Target, the C-terminal domain of a bacterial RNA polymerase alpha chain: MKQSELRDILKLPIANSPLSHELKMVTETLGFHTFSDLLQNRTAYLLNLPGFNQHLIYEYVEFLETNQMGHLIDP

Starting binder, a nanobody (VHH): QLQLVESGGGLVQAGGSMRLSCAASRNIAYVLMGWHRQAPGKQRELVAKIRRKSYYIADSVKGRFTISRDNTKNTVYLQMNSLKVEDTAVYYCAARDIFTDEFYWGQGTQVTVSS

Folding the sequences together gives this model.
Amino acid sequence: MKQSELRDILKLPIANSPLSHELKMVTETLGFHTFSDLLQNRTAYLLNLPGFNQHLIYEYVEFLETNQMGHLIDP
Amino acid sequence: QLQLVESGGGLVQAGGSMRLSCAASRNIAYVLMGWHRQAPGKQRELVAKIRRKSYYIADSVKGRFTISRDNTKNTVYLQMNSLKVEDTAVYYCAARDIFTDEFYWGQGTQVTVSS
């Protein structure tokens, strides 16, 4: 994956992604706007925020896995 | 608690191949699994890591080592080909859980590459 493509994915607005409405609503309410915002947080921390739960964490992980970026979660 | 048990290490001649196994005590489907190594007098270094589909291989071993997993056996493998004396180290399996953020290490397995 080109460096420019990786940076584009990191700047992708969560609202414009194919994620579930629930995950988009939770992230918007909490002030996470891009995937870079999410990646700066450990998944254990996200799990404890209002509205997050295990199935939303799984959805987030699966999305990044599909884009070959899942190894960037919780470095 | 997640327990990790490495196996498959030993003595091998330079140019040879070896496969390390890391068996986990429970489901690792979303766990970030990895292999690290520590050579005598050196700091432990990342060799490879894998989540479900995505993986990373360190530049020093790229093209020679591959990482894979078998989720039905809760096991991760490190296939090491074209081994060099500089690959001599204790190899540690590592895991990080996405829900607890706990990091787990195996006890290590010695790989010794002779010239």

The target site is mostly helical. It offers nonpolar surface at Ala44, Leu47, Ile57, Tyr58 and Val61, an acidic pair in Glu62 and Glu65, and a stretch from Gln68 to His71, while loops contribute Arg42, Ile73 and Asp74. Numbering is sequential along each chain and follows no antibody scheme. All structures and outcomes here are computed, and none has been checked by experiment.

Each variant is compared with its parent, the best design so far. The first combines L32I in binder CDR1 with R52W in CDR2. The starting design cannot be placed reliably on the target, so neither old residue has assignable contacts. The variant comes out behind in the prediction. It also lacks a dependable pose, leaving the result unexplained.

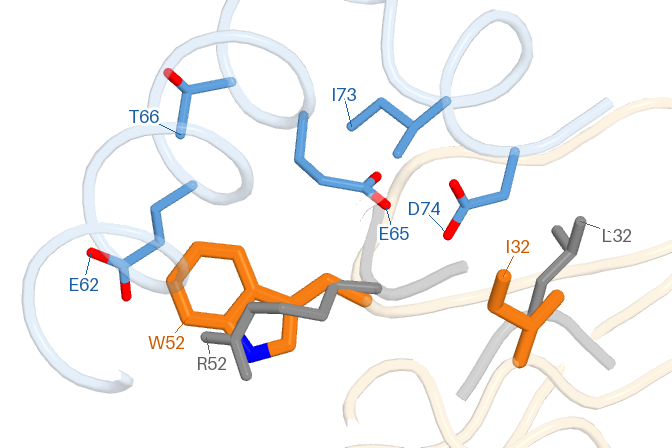
L32I and R52W with target Glu62, Glu65, Thr66, Ile73 and Asp74; old side chains are gray, new ones orange and target residues blue. In every panel, a dashed line is a polar contact in that particular model; a bond that most other predictions lack is treated as absent in the text.

R51D reverses the charge of a CDR2 residue whose partners are likewise unknown. The predicted effect is negative. Placement stays uncertain, so repulsion from the site's acidic residues is only a possibility.

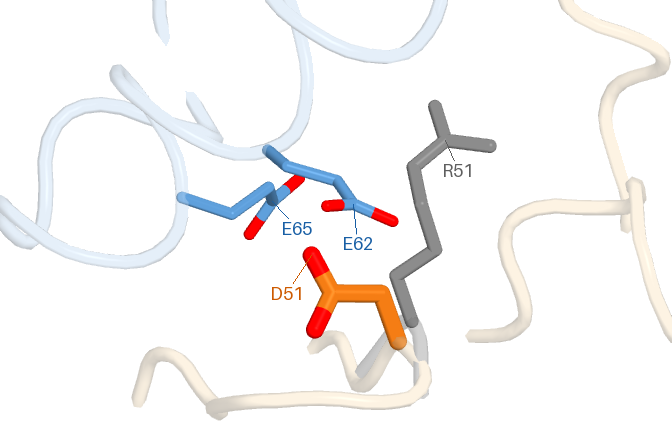
R51D with target Glu62 and Glu65, the old binder laid onto the new pose.

R52Y in CDR2 and D101Q in CDR3 remove a positive and a negative charge, neither with defined contacts. The modelled interface deteriorates. No trustworthy pose emerges, and the two effects cannot be separated.

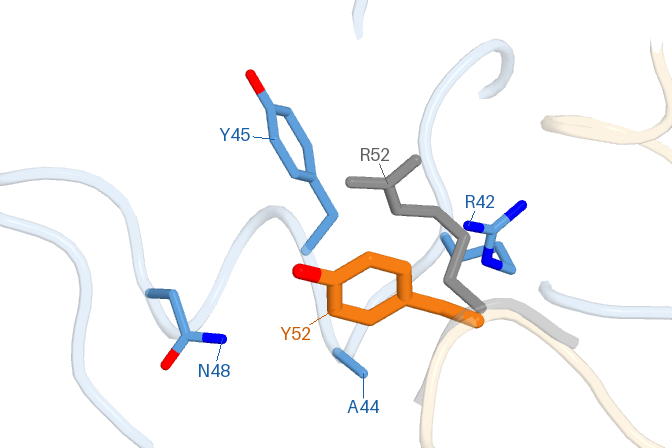
R52Y with target Arg42, Ala44, Tyr45 and Asn48, the old binder laid onto the new pose.

S54Q lengthens a polar CDR2 side chain, while I98S makes a hydrophobic CDR3 residue small and polar. Against the still unplaced parent, the pair falls behind in the prediction. There are no reliable contacts to say why.

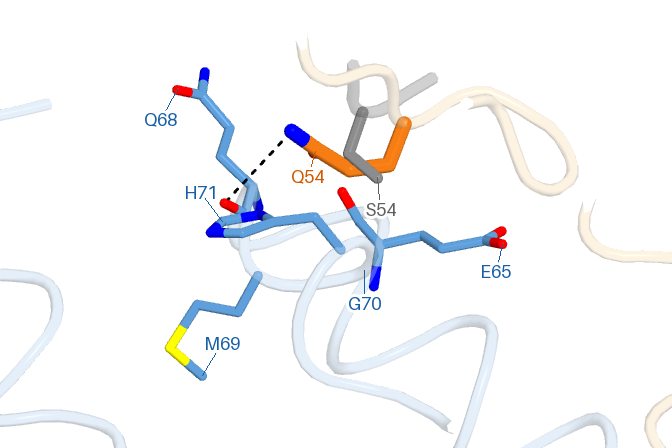
S54Q with target Glu65, Gln68, Met69, Gly70 and His71.

I98N alone puts an amide in place of the same isoleucine. Its predicted effect is negative, and the pose remains unresolved. Position 98 may need a nonpolar side chain.

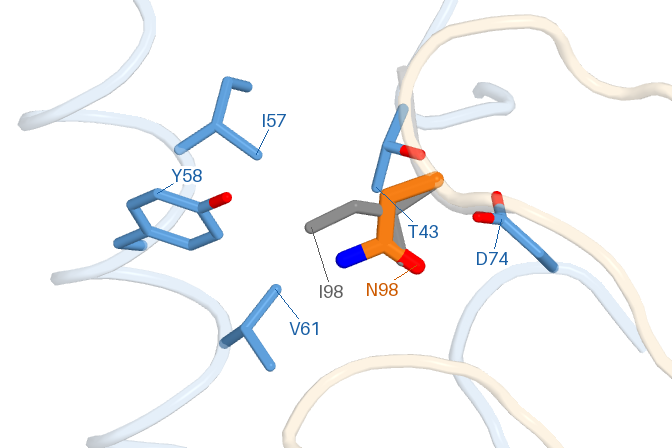
I98N with target Thr43, Ile57, Tyr58, Val61 and Asp74.

R96N shortens and neutralizes a CDR3 arginine with no established partners. The prediction is about level, and the replacement is not kept. Asn96 only grazes target Arg42 and Asp74, perhaps too lightly to matter.

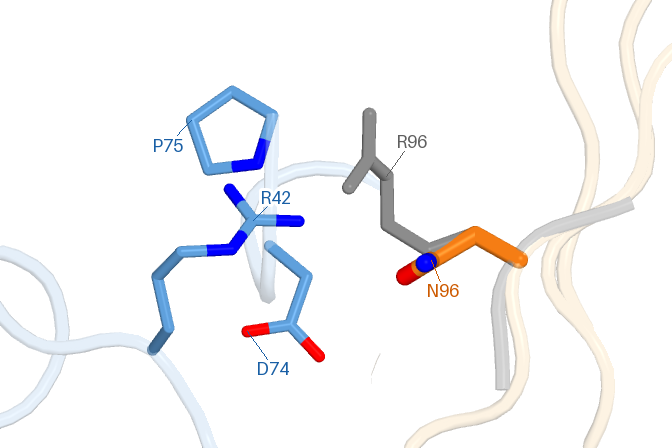
R96N with target Arg42, Asp74 and Pro75.

D101W exchanges a small CDR3 acid, its contacts still undefined, for a bulky indole. This variant comes out behind in the prediction. Without a credible pose, lost charge and added bulk are equally plausible causes.

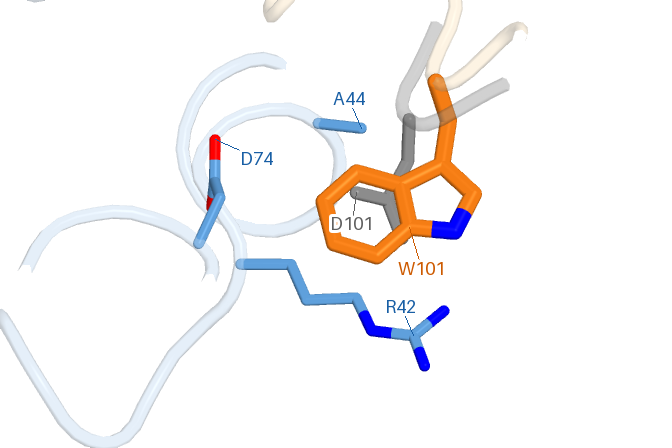
D101W with target Arg42, Ala44 and Asp74.

L32T puts a smaller, hydroxyl-bearing residue in CDR1 of the unplaced starting design. The modelled interface improves, and this variant becomes the parent. The binder now has a defined pose, although Thr32 makes no consistent contact with the target. The benefit is probably indirect, perhaps through the way the binding loops sit.

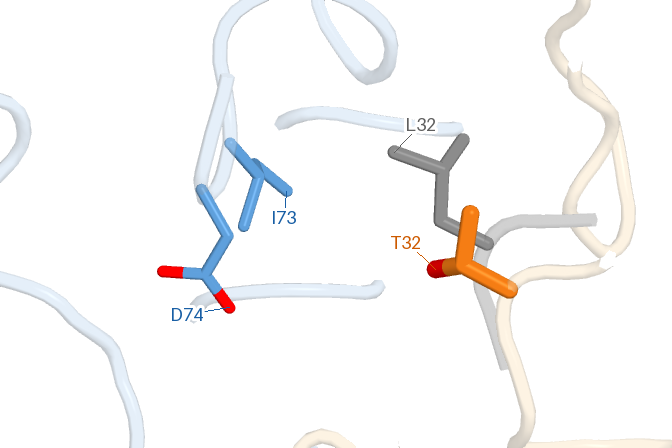
L32T with target Ile73 and Asp74.

K53Y and F99S alter CDR2 and CDR3 together. In the parent, the Lys53 backbone hydrogen bonds to target Glu65, and Phe99 rests against target Leu47, Gln54 and Ile57. The predicted effect is negative, and the pose becomes uncertain again. Serine would cover little of that largely nonpolar patch, though the tyrosine may share the blame.

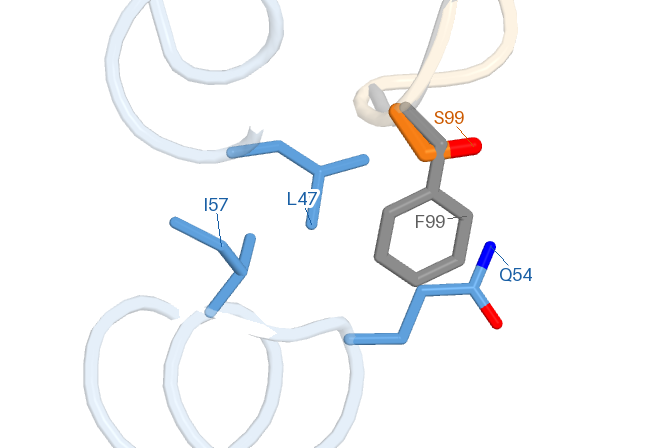
F99S with target Leu47, Gln54 and Ile57.

I98T and F99Y bring hydroxyl groups to adjacent CDR3 positions. Binder Ile98 makes backbone hydrogen bonds to target Thr43 and Ala44, while Phe99 covers the patch around target Leu47. The modelled interface deteriorates sharply, with no dependable placement left. Burying polar groups may be costly here, but neither replacement is tested alone.

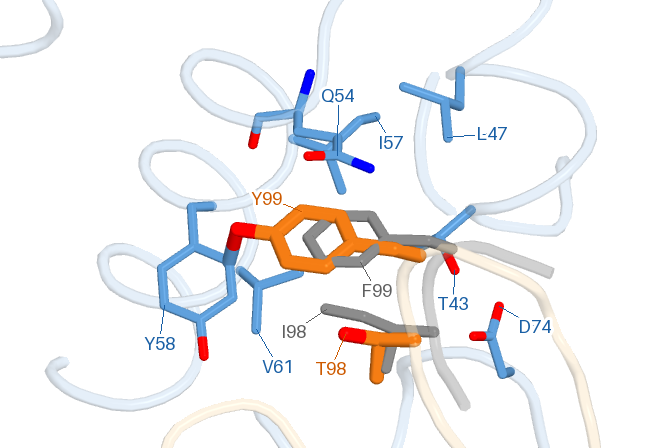
I98T and F99Y with target Thr43, Leu47, Gln54, Ile57, Tyr58 and Val61.

I98Q changes only the isoleucine whose backbone holds target Thr43 and Ala44. It comes out far behind in the prediction, and the defined pose is lost. Glutamine has the same backbone groups, so the result suggests, as I98N does, that a hydrophobic side chain helps seat this loop.

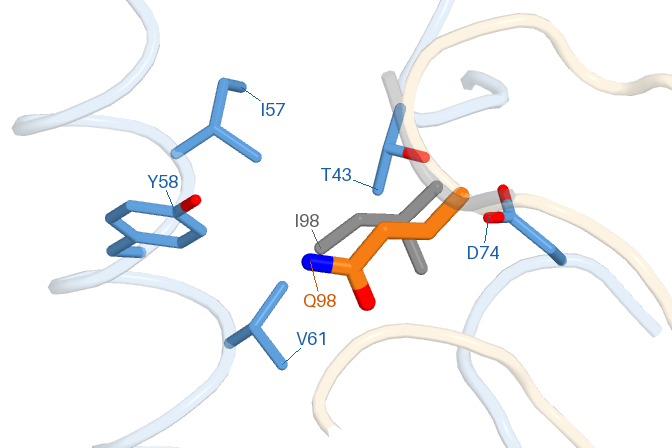
I98Q with target Thr43, Ile57, Tyr58, Val61 and Asp74.

D101Q is now tried by itself. Binder Asp101 lies against target Arg42 and Ala44 and forms a salt bridge with the arginine, but also sits near the like charge of target Asp74. The predicted effect is strongly negative. The binder no longer docks convincingly, suggesting that the salt bridge outweighs any nearby repulsion.

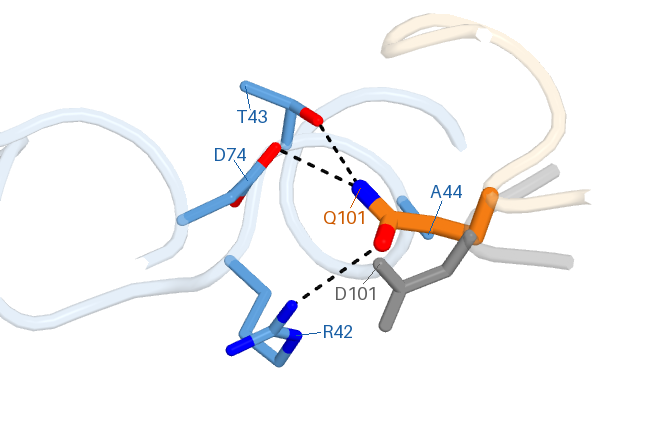
D101Q with target Arg42, Thr43, Ala44 and Asp74.

R51L removes a CDR2 arginine that touches target Glu65 and Ile73 and forms a salt bridge with the glutamate. The variant comes out ahead in the prediction and is carried forward. Leu51 sits against target Gly70 and Ile73. Binder Arg52 gains contact with target Glu65, and binder Ser54 now meets target Gln68 and hydrogen bonds to the Gly70 backbone. A compact nonpolar residue seems to let CDR2 settle more closely, repaying the lost salt bridge.

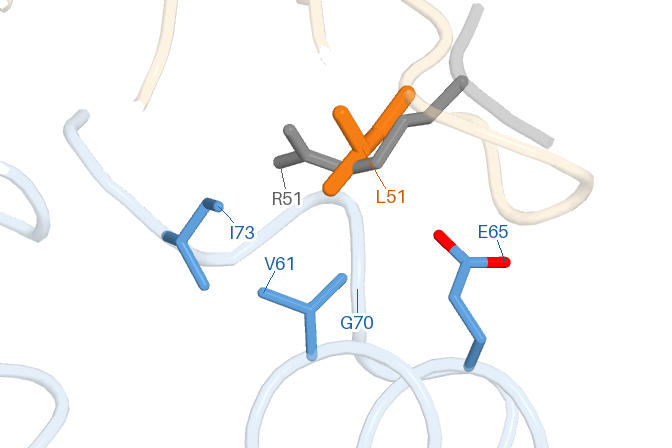
R51L with target Val61, Glu65, Gly70 and Ile73.

R52N and D101F replace two charged binder residues. Arg52 leans on target Glu65 and hydrogen bonds to it through its backbone, while Asp101 pairs with target Arg42. The modelled interface deteriorates greatly, and the pose is no longer reliable. Loss of the Asp101 salt bridge would agree with D101Q, although Asn52 may contribute.

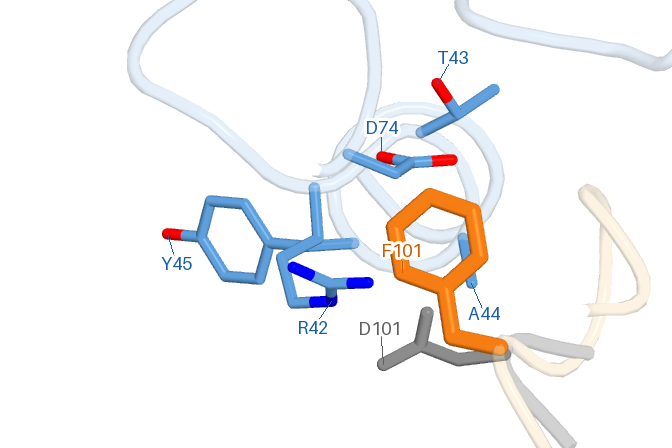
D101F with target Arg42, Thr43, Ala44, Tyr45 and Asp74, the variant laid onto the earlier design's pose.

I98L substitutes an isomer for the residue that now contacts target Thr43 and Ile73 and shares a backbone hydrogen bond with Ala44. The prediction is essentially unchanged, so the parent stays. Leu98 keeps the Thr43 and Ala44 interactions but loses Ile73, and some CDR2 contacts with target Gln68, Gly70 and His71 disappear. Hydrophobic character appears to matter more than exact branching.

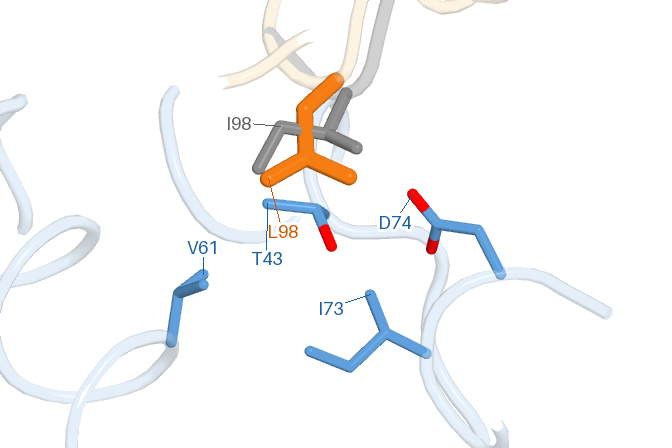
I98L with target Thr43, Val61, Ile73 and Asp74.

K53R and F99L each stay within a broad chemical class. Binder Lys53 reaches target Glu65 only through its backbone, and Phe99 lies on target Leu47, Gln54, Ile57 and Tyr58. The predicted effect is positive, and both are kept. Arg53 retains the backbone bond, presses against Glu65 and adds a salt bridge to target Glu62, while Leu99 covers the old patch except for Ile57. The new charge pair is a likely contributor, though this variant does not isolate it.

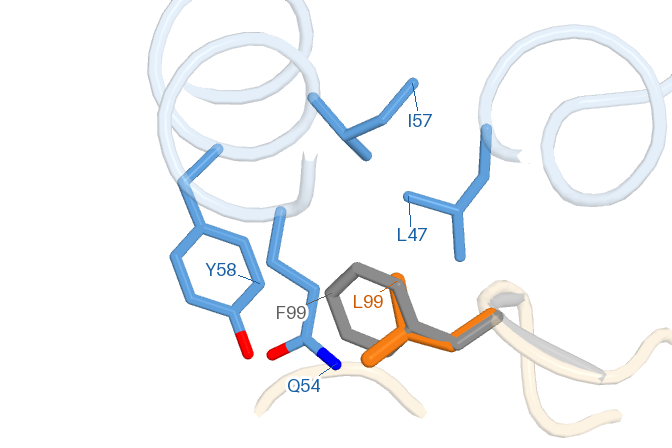
F99L with target Leu47, Gln54, Ile57 and Tyr58.

R53W puts an aromatic ring in place of the arginine that engages target Glu62 and Glu65. The variant falls behind in the prediction. Trp53 preserves the Glu65 interactions but cannot form the salt bridge. New contacts from binder Tyr30, Leu51 and Arg52 to the two glutamates do not compensate, which supports a role for positive charge at position 53.

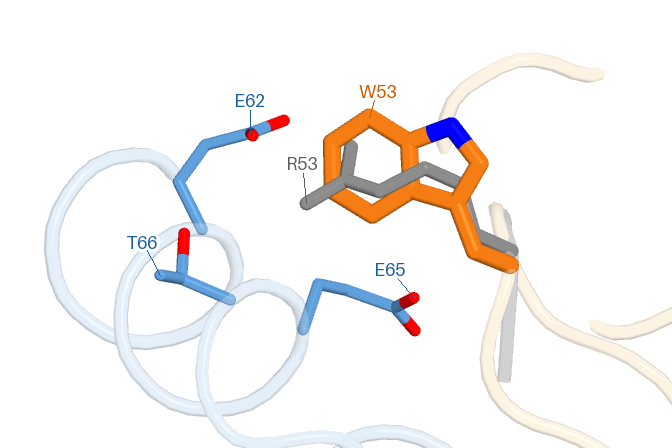
R53W with target Glu62, Glu65 and Thr66.

R96H and F103T both lie in CDR3. Binder Arg96 sits close to the similarly charged target Arg42, and Phe103 has no persistent target contact. The modelled interface improves, making this the new parent. His96 hydrogen bonds to target Arg42 and Asp74 and rests against the latter, Thr103 finds no steady partner, and binder Leu51 loses touch with target Ile73. Since removing the charge with R96N made little difference in the starting design, the hydrogen bonds may be what counts, but an indirect effect of Thr103 is possible.

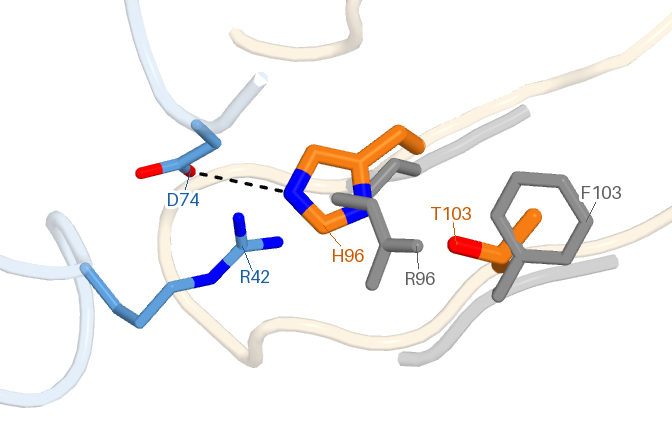
R96H and F103T with target Arg42 and Asp74.

Y55F removes the hydroxyl from a CDR2 tyrosine that only brushes target His71. The predicted effect is neutral, and the parent is retained. Phe55 makes the same marginal contact, so the hydroxyl probably adds little.

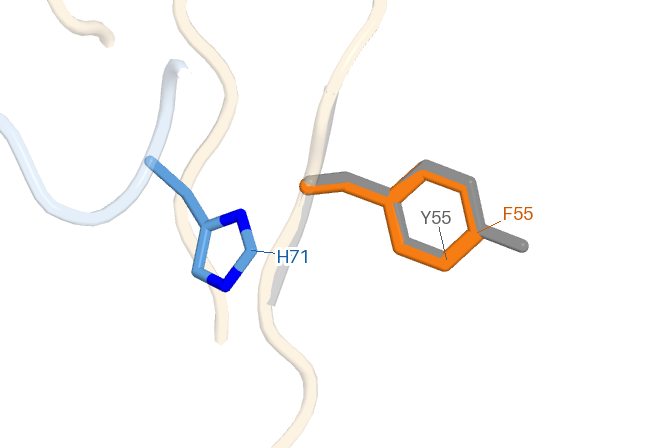
Y55F with target His71.

The best design carries L32T, R51L, K53R, R96H, F99L and F103T. It has a confidently modelled interface and comes out far ahead of the start in the prediction.

Final binder: QLQLVESGGGLVQAGGSMRLSCAASRNIAYVTMGWHRQAPGKQRELVAKILRRSYYIADSVKGRFTISRDNTKNTVYLQMNSLKVEDTAVYYCAAHDILTDETYWGQGTQVTVSS

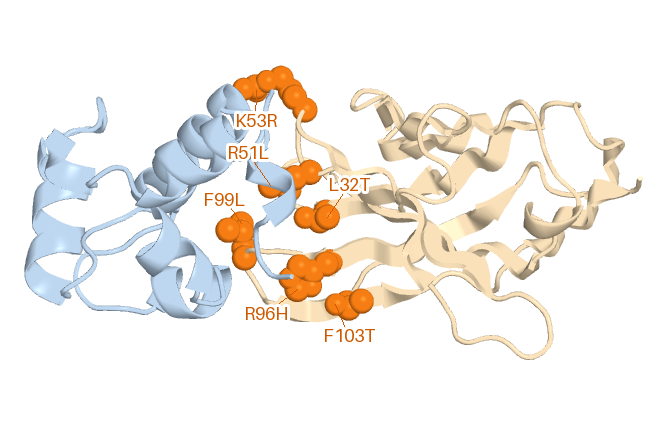
The whole final complex, with the target pale blue, the binder pale orange and side chains that differ from the start as orange spheres.

Against this target, the predictions favor a CDR3 with hydrophobic residues flanked by polar anchors. Binder position 98 takes isoleucine or leucine beside target Thr43, with its backbone bonded to Ala44, and Leu99 covers target Leu47 and Tyr58. Binder Asp101 supplies the acid for target Arg42, while His96 hydrogen bonds to both Arg42 and Asp74.

In CDR2, the favored residues are leucine at 51, against target Gly70, and arginine at 53, paired with target Glu62. The backbone of binder residues 52 to 54 holds target Glu65, and binder Lys49, Ser54 and Tyr56 engage the target stretch from Gln68 to His71. In CDR1, Tyr30 lies on target Tyr58 and Val61, and threonine is preferred at 32 despite having no steady contact. The predictions argue against polar side chains at 98, loss of the acid at 101, aspartate at 51 and tryptophan at 53. Hydroxyl-bearing residues at 99 and replacements of Arg52 also look unfavorable, though they appear only alongside other changes.